The target is a CopC domain-containing protein from unclassified Devosia.

Target sequence: MHTIIRNLARAAALAIFCVGAQTLPSLAHAELVSSVPAADAVVEVMPEALVLTFSESIEPAFSKIEIVGPDGLAVGGTSFAIDPANGASVIVTLPAGLPDGSYTVDWAAVAADGHKVSGTYSFDVK

Starting binder, a nanobody (VHH) numbered sequentially along its chain: EVQLVESGGGLVQPGGSLRLSCAASGRIVNLLSVGWYRQAPGKGRELVAGIDVGTGNIGYADSVKGRFTISRDNAKNTLYLQMNSLRPEDTAVYYCAFGTVIRVRGRLGIYMYWGQGTLVTVSS

In silico complex, binder last:
Amino acid sequence: MHTIIRNLARAAALAIFCVGAQTLPSLAHAELVSSVPAADAVVEVMPEALVLTFSESIEPAFSKIEIVGPDGLAVGGTSFAIDPANGASVIVTLPAGLPDGSYTVDWAAVAADGHKVSGTYSFDVK
Amino acid sequence: EVQLVESGGGLVQPGGSLRLSCAASGRIVNLLSVGWYRQAPGKGRELVAGIDVGTGNIGYADSVKGRFTISRDNAKNTLYLQMNSLRPEDTAVYYCAFGTVIRVRGRLGIYMYWGQGTLVTVSS
Repeated sequence: MHTIIRNLARAAALAIFCVGAQTLPSLAHAELVSSVPAADAVVEVMPEALVLTFSESIEPAFSKIEIVGPDGLAVGGTSFAIDPANGASVIVTLPAGLPDGSYTVDWAAVAADGHKVSGTYSFDVK
Repeated sequence: EVQLVESGGGLVQPGGSLRLSCAASGRIVNLLSVGWYRQAPGKGRELVAGIDVGTGNIGYADSVKGRFTISRDNAKNTLYLQMNSLRPEDTAVYYCAFGTVIRVRGRLGIYMYWGQGTLVTVSS
């Protein structure tokens, strides 16, 4: 009796959930979901590239990513491309020879519908 | 004052062509990209074509590849969209957009200038 009642409640909630999802327009929110290295991570080896994953695809031509090194200066010689395996992920290739220390990643992204978001995060290399 | 004014929209039969123009006036600093967006009735706005000003790289939405061509005047005051082989699903208001890099209290951001739009109707 208890198991049957719980299953019926789950089924009813799922049905309501599916109906509501089918009728709502998509809302575009290009938020940063994750990164590699992660925000506030401490890594032992300077990565060759950063990966930033967004909640939806971004338009790289209308987006910008800047990296600030431990000296407070912008890191030059980076390149920025959409991950061919995942259109919501971008790959920032880093130059060789970057020092250990604290890195700040400033990003500004534009979603497919033209709305814009920005943010910042940091990671450390020790 | 920056103003973007689109022109060239209109009513066209399927298979037809239109050329949209976007005249930009005013001083635009830190220009990152220029492009065309469209919004069909009852749908969200979407990027159709864009140019990265720094690299010259051009991108198109999959739905328009091979049919539409984006270009800029060498004087960089006018952006164009040549639309060939038009289909009823291309019916939309088309917007010119210029994206610029800004900083607000030291934080990186994008500022988008938008035109008022030009209506393209493809009627079967």

Every structure and binding outcome here comes from prediction, with no experimental measurement behind it.

## Trial 1: position 97

Changing A to Y at position 97 in the binder's CDR3 is predicted to be very harmful. A97 only grazes target F62, and the variant has no reliable binding pose. The large ring probably lacks room there.

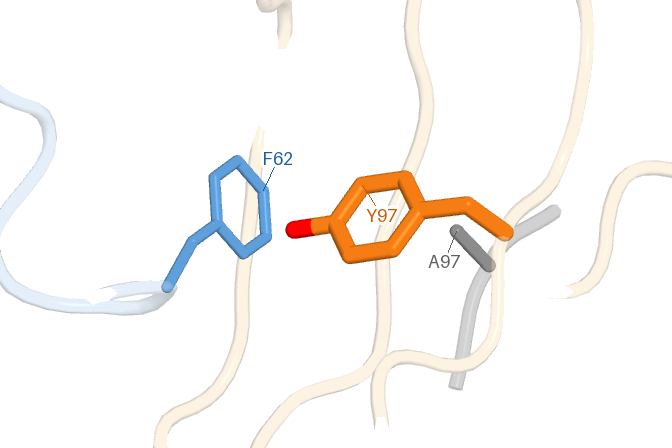
A to Y at position 97 is shown near target F62, with the old side chain gray, the new one orange and target residues blue. The close-ups each come from a single predicted structure, whose polar contacts are dashed; the text follows the consensus of the predictions, so the two can differ.

## Trial 2: position 33

The substitution S to T at position 33 in CDR1 is expected to hurt badly. Binder S33 hydrogen-bonds to the backbone of target A61 and rests against A61 and F62. Threonine retains the hydroxyl, yet no dependable complex emerges, suggesting that its extra methyl crowds the site.

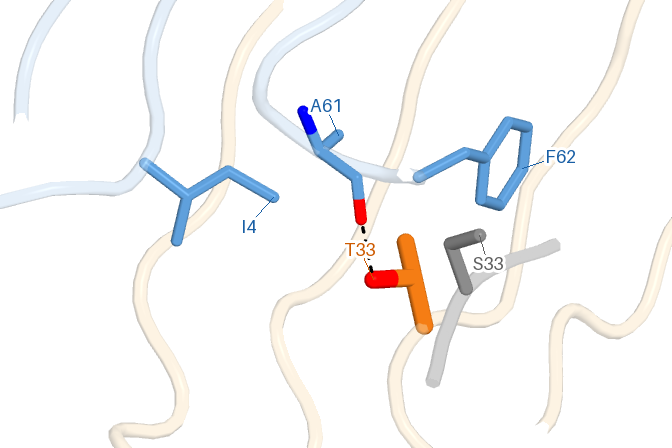
S to T at position 33 is shown with target A61 and F62.

## Trial 3: positions 32 and 108

With L to T at position 32 and L to W at position 108, the design ranks far lower. Binder L32 in CDR1 contacts target F62 and S63, while L108 in CDR3 lies across target K64, E66 and D106 through A108. The variant's placement is uncertain, and either lost nonpolar surface or added bulk could be responsible.

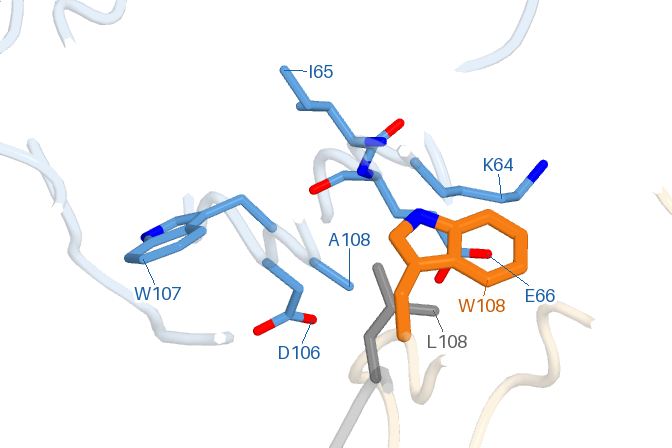
L to W at position 108 is overlaid on the parent pose near target K64, E66, D106 and W107.

## Trial 4: positions 99 and 111

Two CDR3 substitutions, G to M at position 99 and Y to E at position 111, are together predicted to be strongly harmful. Binder G99 brushes target F62, and Y111 brushes target K116. Although glutamate could in principle pair with that lysine, the variant finds no convincing pose, and the two effects cannot be separated.

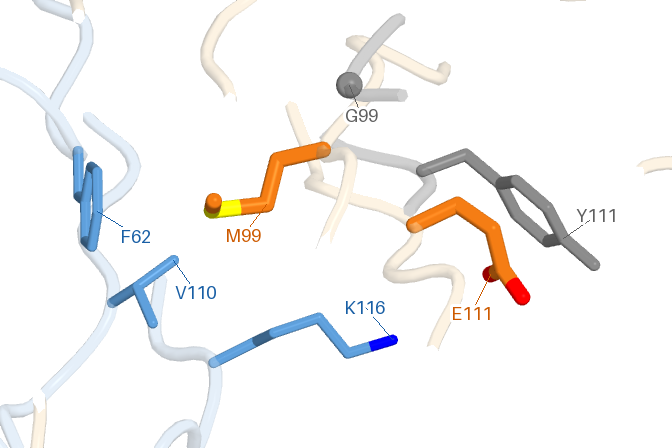
G to M at position 99 and Y to E at position 111 are shown with target F62, V110 and K116.

## Trial 5: position 107

The variant with R to A at position 107 ranks much lower. Binder R107 in CDR3 has only marginal contact with target T120, which does not explain why its replacement leaves no reliable pose.

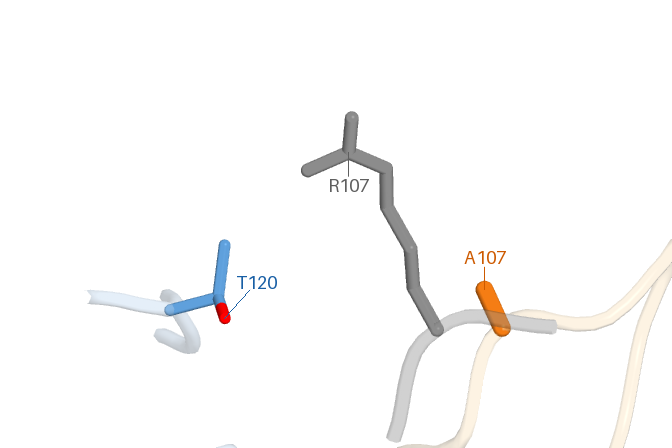
R to A at position 107 is overlaid on the parent pose near target T120.

## Trial 6: positions 52 and 97

Combining D to S at position 52 with A to H at position 97 is expected to hurt severely. Binder D52 in CDR2 sits against target A61, and the variant cannot be placed with confidence. A second ring at 97 fits the idea of crowding near target F62, though the serine may also contribute.

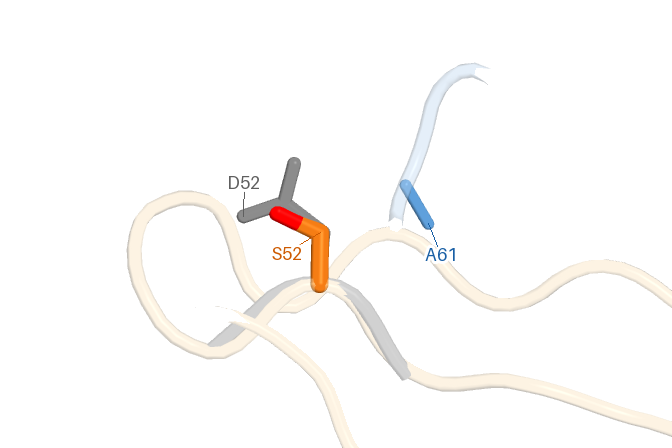
D to S at position 52 is overlaid on the parent pose near target A61.

## Trial 7: position 50

Changing G to T at position 50 in CDR2 is predicted to be helpful. Binder G50 has no persistent contact, whereas T50 meets target A61 and F62. A small side chain appears to fill unused space beside this target loop. The variant becomes the parent sequence.

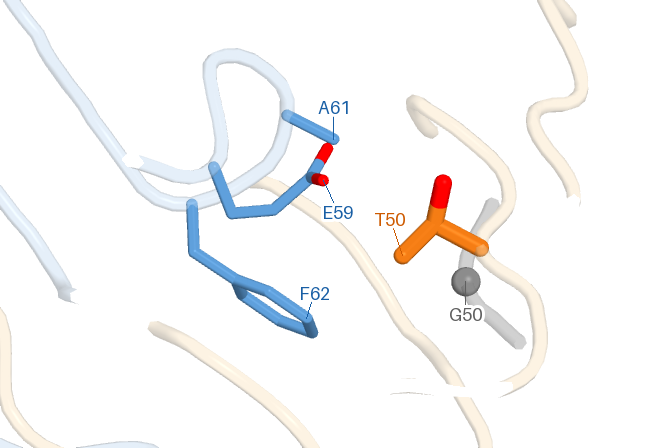
G to T at position 50 is shown with target E59, A61 and F62.

## Trial 8: positions 98 and 110

The CDR3 pair F to L at position 98 and I to L at position 110 ranks far below the parent sequence. Binder residue 98 skims target F62 in both forms. Binder residue 110 keeps target A108, trades V110 for A109 and K116, and forms a backbone hydrogen bond to K116. Binder R103 also gains a salt bridge with target D106. These mostly added contacts do not account for the drop.

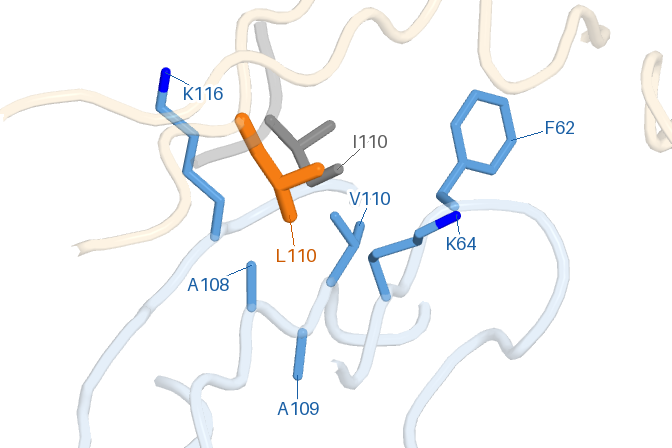
I to L at position 110 is shown with target A108, A109, V110 and K116.

## Trial 9: positions 99 and 109

With G to P at position 99 and G to R at position 109, the design ranks higher. Binder P99 now packs against target F62, and R109 touches and hydrogen-bonds to target S118, where the glycines hardly engaged the target.

Binder L108 and I110 gain backbone hydrogen bonds to target D106 and K116, respectively, and L47 reaches F62. Binder T50 loses target A61, and L108 loses W107 and A108. Replacing two flexible glycines may steady CDR3 against the target's strands, but neither substitution can be credited alone. Both enter the parent sequence.

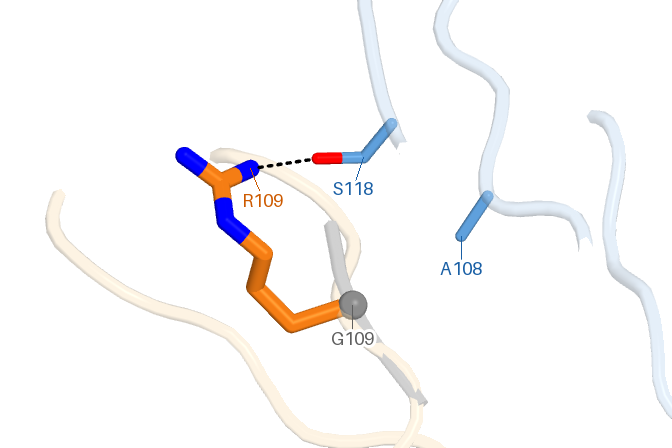
G to R at position 109 is shown with target A108 and S118.

## Trial 10: positions 33 and 109

Making S to R at position 33 together with R to V at position 109 is predicted to be very harmful. No trustworthy pose remains. Arginine may be too large for binder S33's place beside target A61 and F62, and valine cannot reproduce R109's side-chain hydrogen bonding toward target S118.

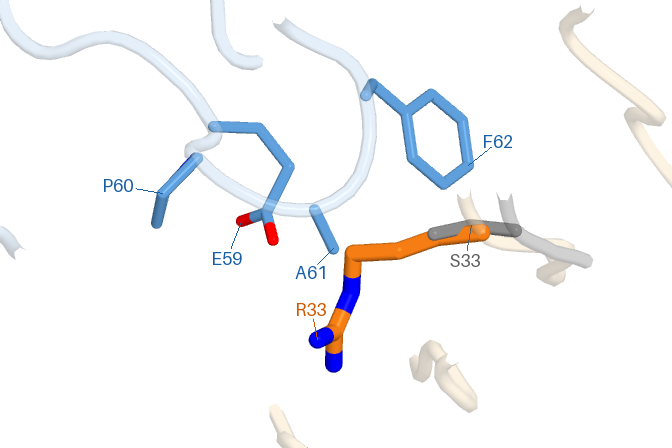
S to R at position 33 is overlaid on the parent pose near target E59, P60, A61 and F62.

## Trial 11: position 35

The single substitution G to N at position 35 is expected to hurt greatly. Binder G35 in CDR1 lies just within reach of target F62, and with asparagine the binding mode becomes uncertain. Glycine may be what leaves room for the target's ring.

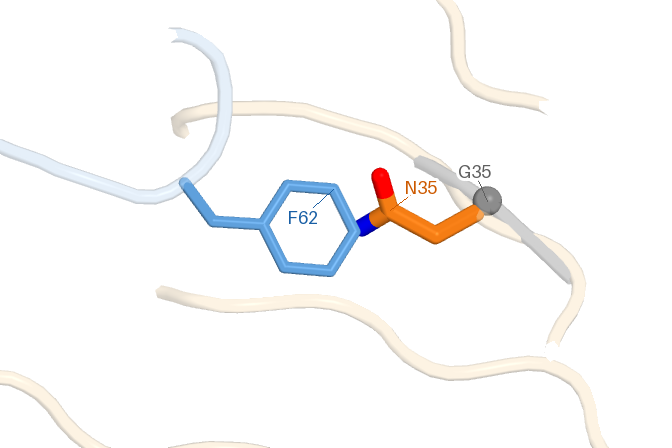
G to N at position 35 is overlaid on the parent pose near target F62.

## Trial 12: positions 35 and 103

A design carrying G to R at position 35 and R to S at position 103 ranks much lower. It again has no dependable pose, consistent with crowding at 35. Serine also cannot maintain the salt bridge between binder R103 in CDR3 and target E66, so both changes are plausible causes.

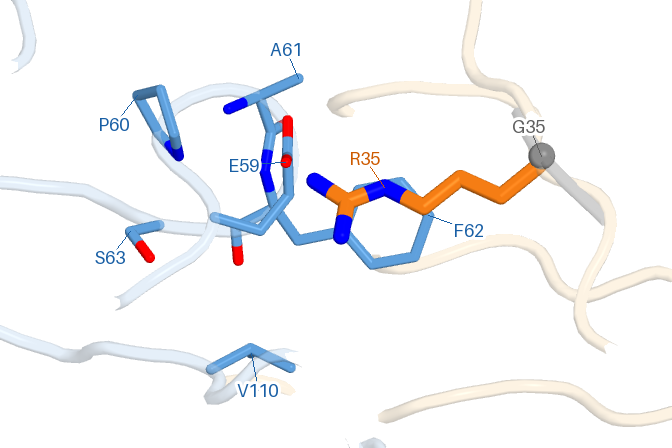
G to R at position 35 is overlaid on the parent pose near target E59, A61, F62 and V110.

## Trial 13: position 110

On its own, I to L at position 110 is predicted to be strongly harmful. The leucine still contacts target A108, V110 and K116, but the backbone hydrogen bond to K116 disappears, as does binder L108's to target D106. Binder Y37 loses target D113, and L32 shifts from target F62 to K64.

Leucine also accompanies the drop in trial 8, where the K116 bond is present, so that bond is not the whole explanation. Isoleucine's branching close to the backbone may better suit an extended chain here.

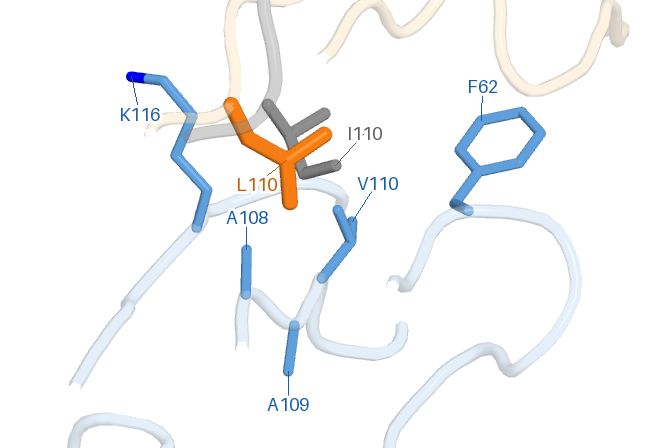
I to L at position 110 is shown with target F62, A108, V110 and K116.

## Trial 14: positions 33 and 34

In CDR1, S to G at position 33 with V to K at position 34 is expected to help. Binder G33 gives up the hydrogen bond to target A61 and only grazes A61 and F62, while K34, like the valine, scarcely meets F62. Binder T50 gains packing and a hydrogen bond with target E59, L32 moves from target F62 to K64, and L47 loses F62.

A smaller residue at 33 may let the target loop settle differently, in keeping with the results for threonine and arginine, although the lysine's share is unknown. The parent sequence takes on both substitutions.

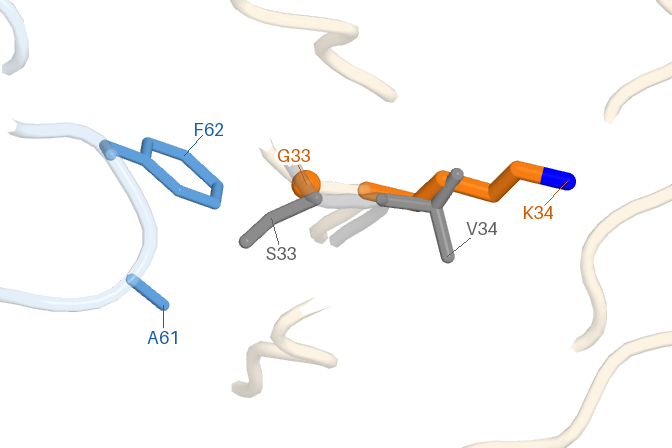
S to G at position 33 and V to K at position 34 are shown with target A61 and F62.

## Trial 15: positions 108 and 109

Introducing L to K at position 108 and R to A at position 109 is expected to hurt badly. Binder L108 rests on target K64 and D106, with a backbone hydrogen bond to D106, and R109 bonds to target S118. The variant has no reliable placement, perhaps because lysine brings like charge near K64 or because alanine cannot reach S118.

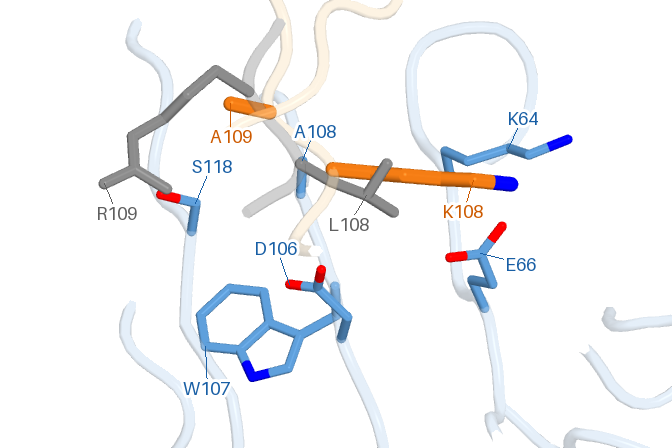
L to K at position 108 and R to A at position 109 are overlaid on the parent pose near target K64, D106 and S118.

## Trial 16: positions 97 and 103

The combination of A to W at position 97 and R to N at position 103 ranks far lower. Its pose is unresolved, as with the other rings at 97 near target F62. Neutral asparagine also cannot supply binder R103's salt bridges, which by now involve both target E66 and D106.

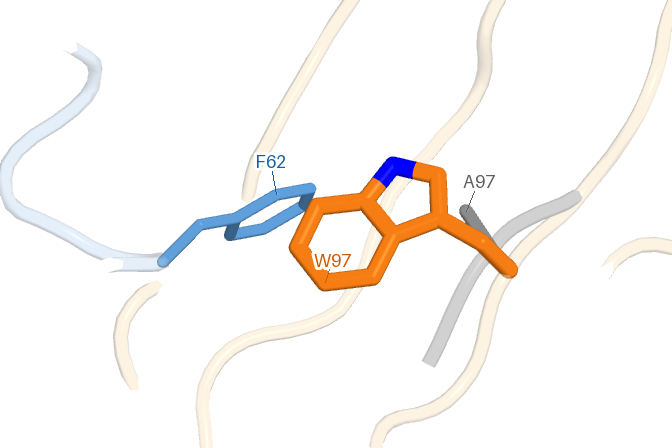
A to W at position 97 is overlaid on the parent pose near target F62.

## Trial 17: positions 32 and 103

Pairing L to W at position 32 with R to T at position 103 is predicted to be very harmful. Binder W32 keeps the contact with target K64, but T103 makes no lasting contact, so both salt bridges vanish. Binder T50 loses target E59, M112 trades target V110 for K116, and I110 gains target A109. The lost charge pairing is a likely cause, though the tryptophan may contribute.

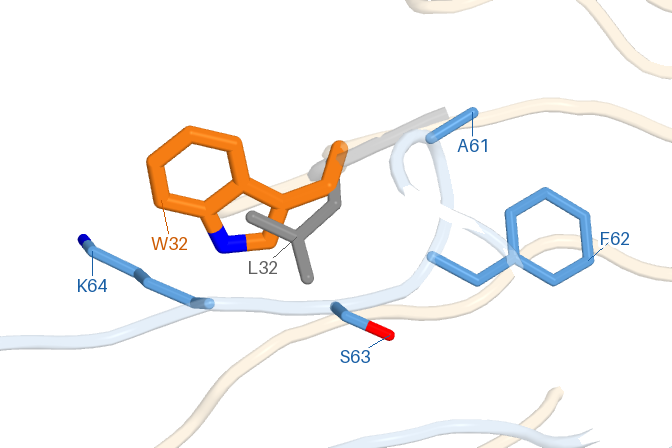
L to W at position 32 is shown with target A61, F62, S63 and K64.

## The resulting design

The best design comes from trial 14 and differs from the start by G33, K34, T50, P99 and R109. It ranks far higher than the starting binder and has a confidently predicted interface.

Final sequence: EVQLVESGGGLVQPGGSLRLSCAASGRIVNLLGKGWYRQAPGKGRELVATIDVGTGNIGYADSVKGRFTISRDNAKNTLYLQMNSLRPEDTAVYYCAFPTVIRVRGRLRIYMYWGQGTLVTVSS

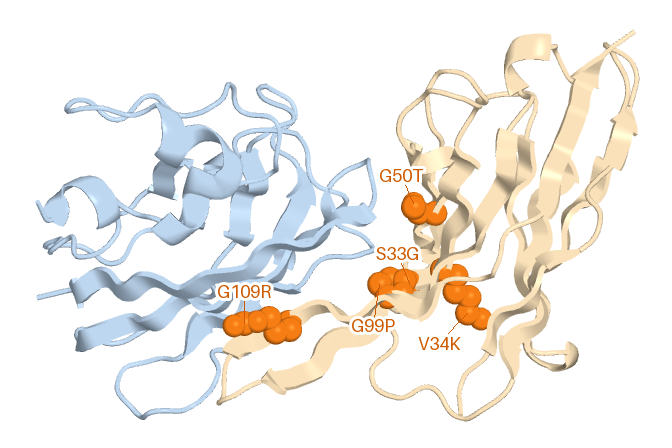
The whole final complex shows the target in pale blue, the binder in pale orange and the changed side chains as orange spheres.

## What the predictions favor

Around the target's E59–F62 loop, the predictions favor close packing with little added bulk. Binder Y37, T50, P99 and M112 surround target F62, T50 also bonds to E59, and D52 meets A61. Binder positions 33, 35 and 97 appear to need very small residues.

Along the target's strands, they favor nonpolar binder residues L32, V101 and L108 against K64, and isoleucine at 110 against A108, V110 and K116. Backbone hydrogen bonds from 108 and 110 accompany this packing. Arginine suits 103, facing acidic E66 and D106, and 109, reaching S118, although neither is tested alone. Binder framework residues Y37, R45, L47 and W114 hold the target's A112–G114 segment.

The predictions argue against rings at 97, larger side chains at 33 or 35, leucine at 110 and, less directly, loss of the positive charge at 103. They also favor keeping R107, a residue whose slight contact understates its predicted importance.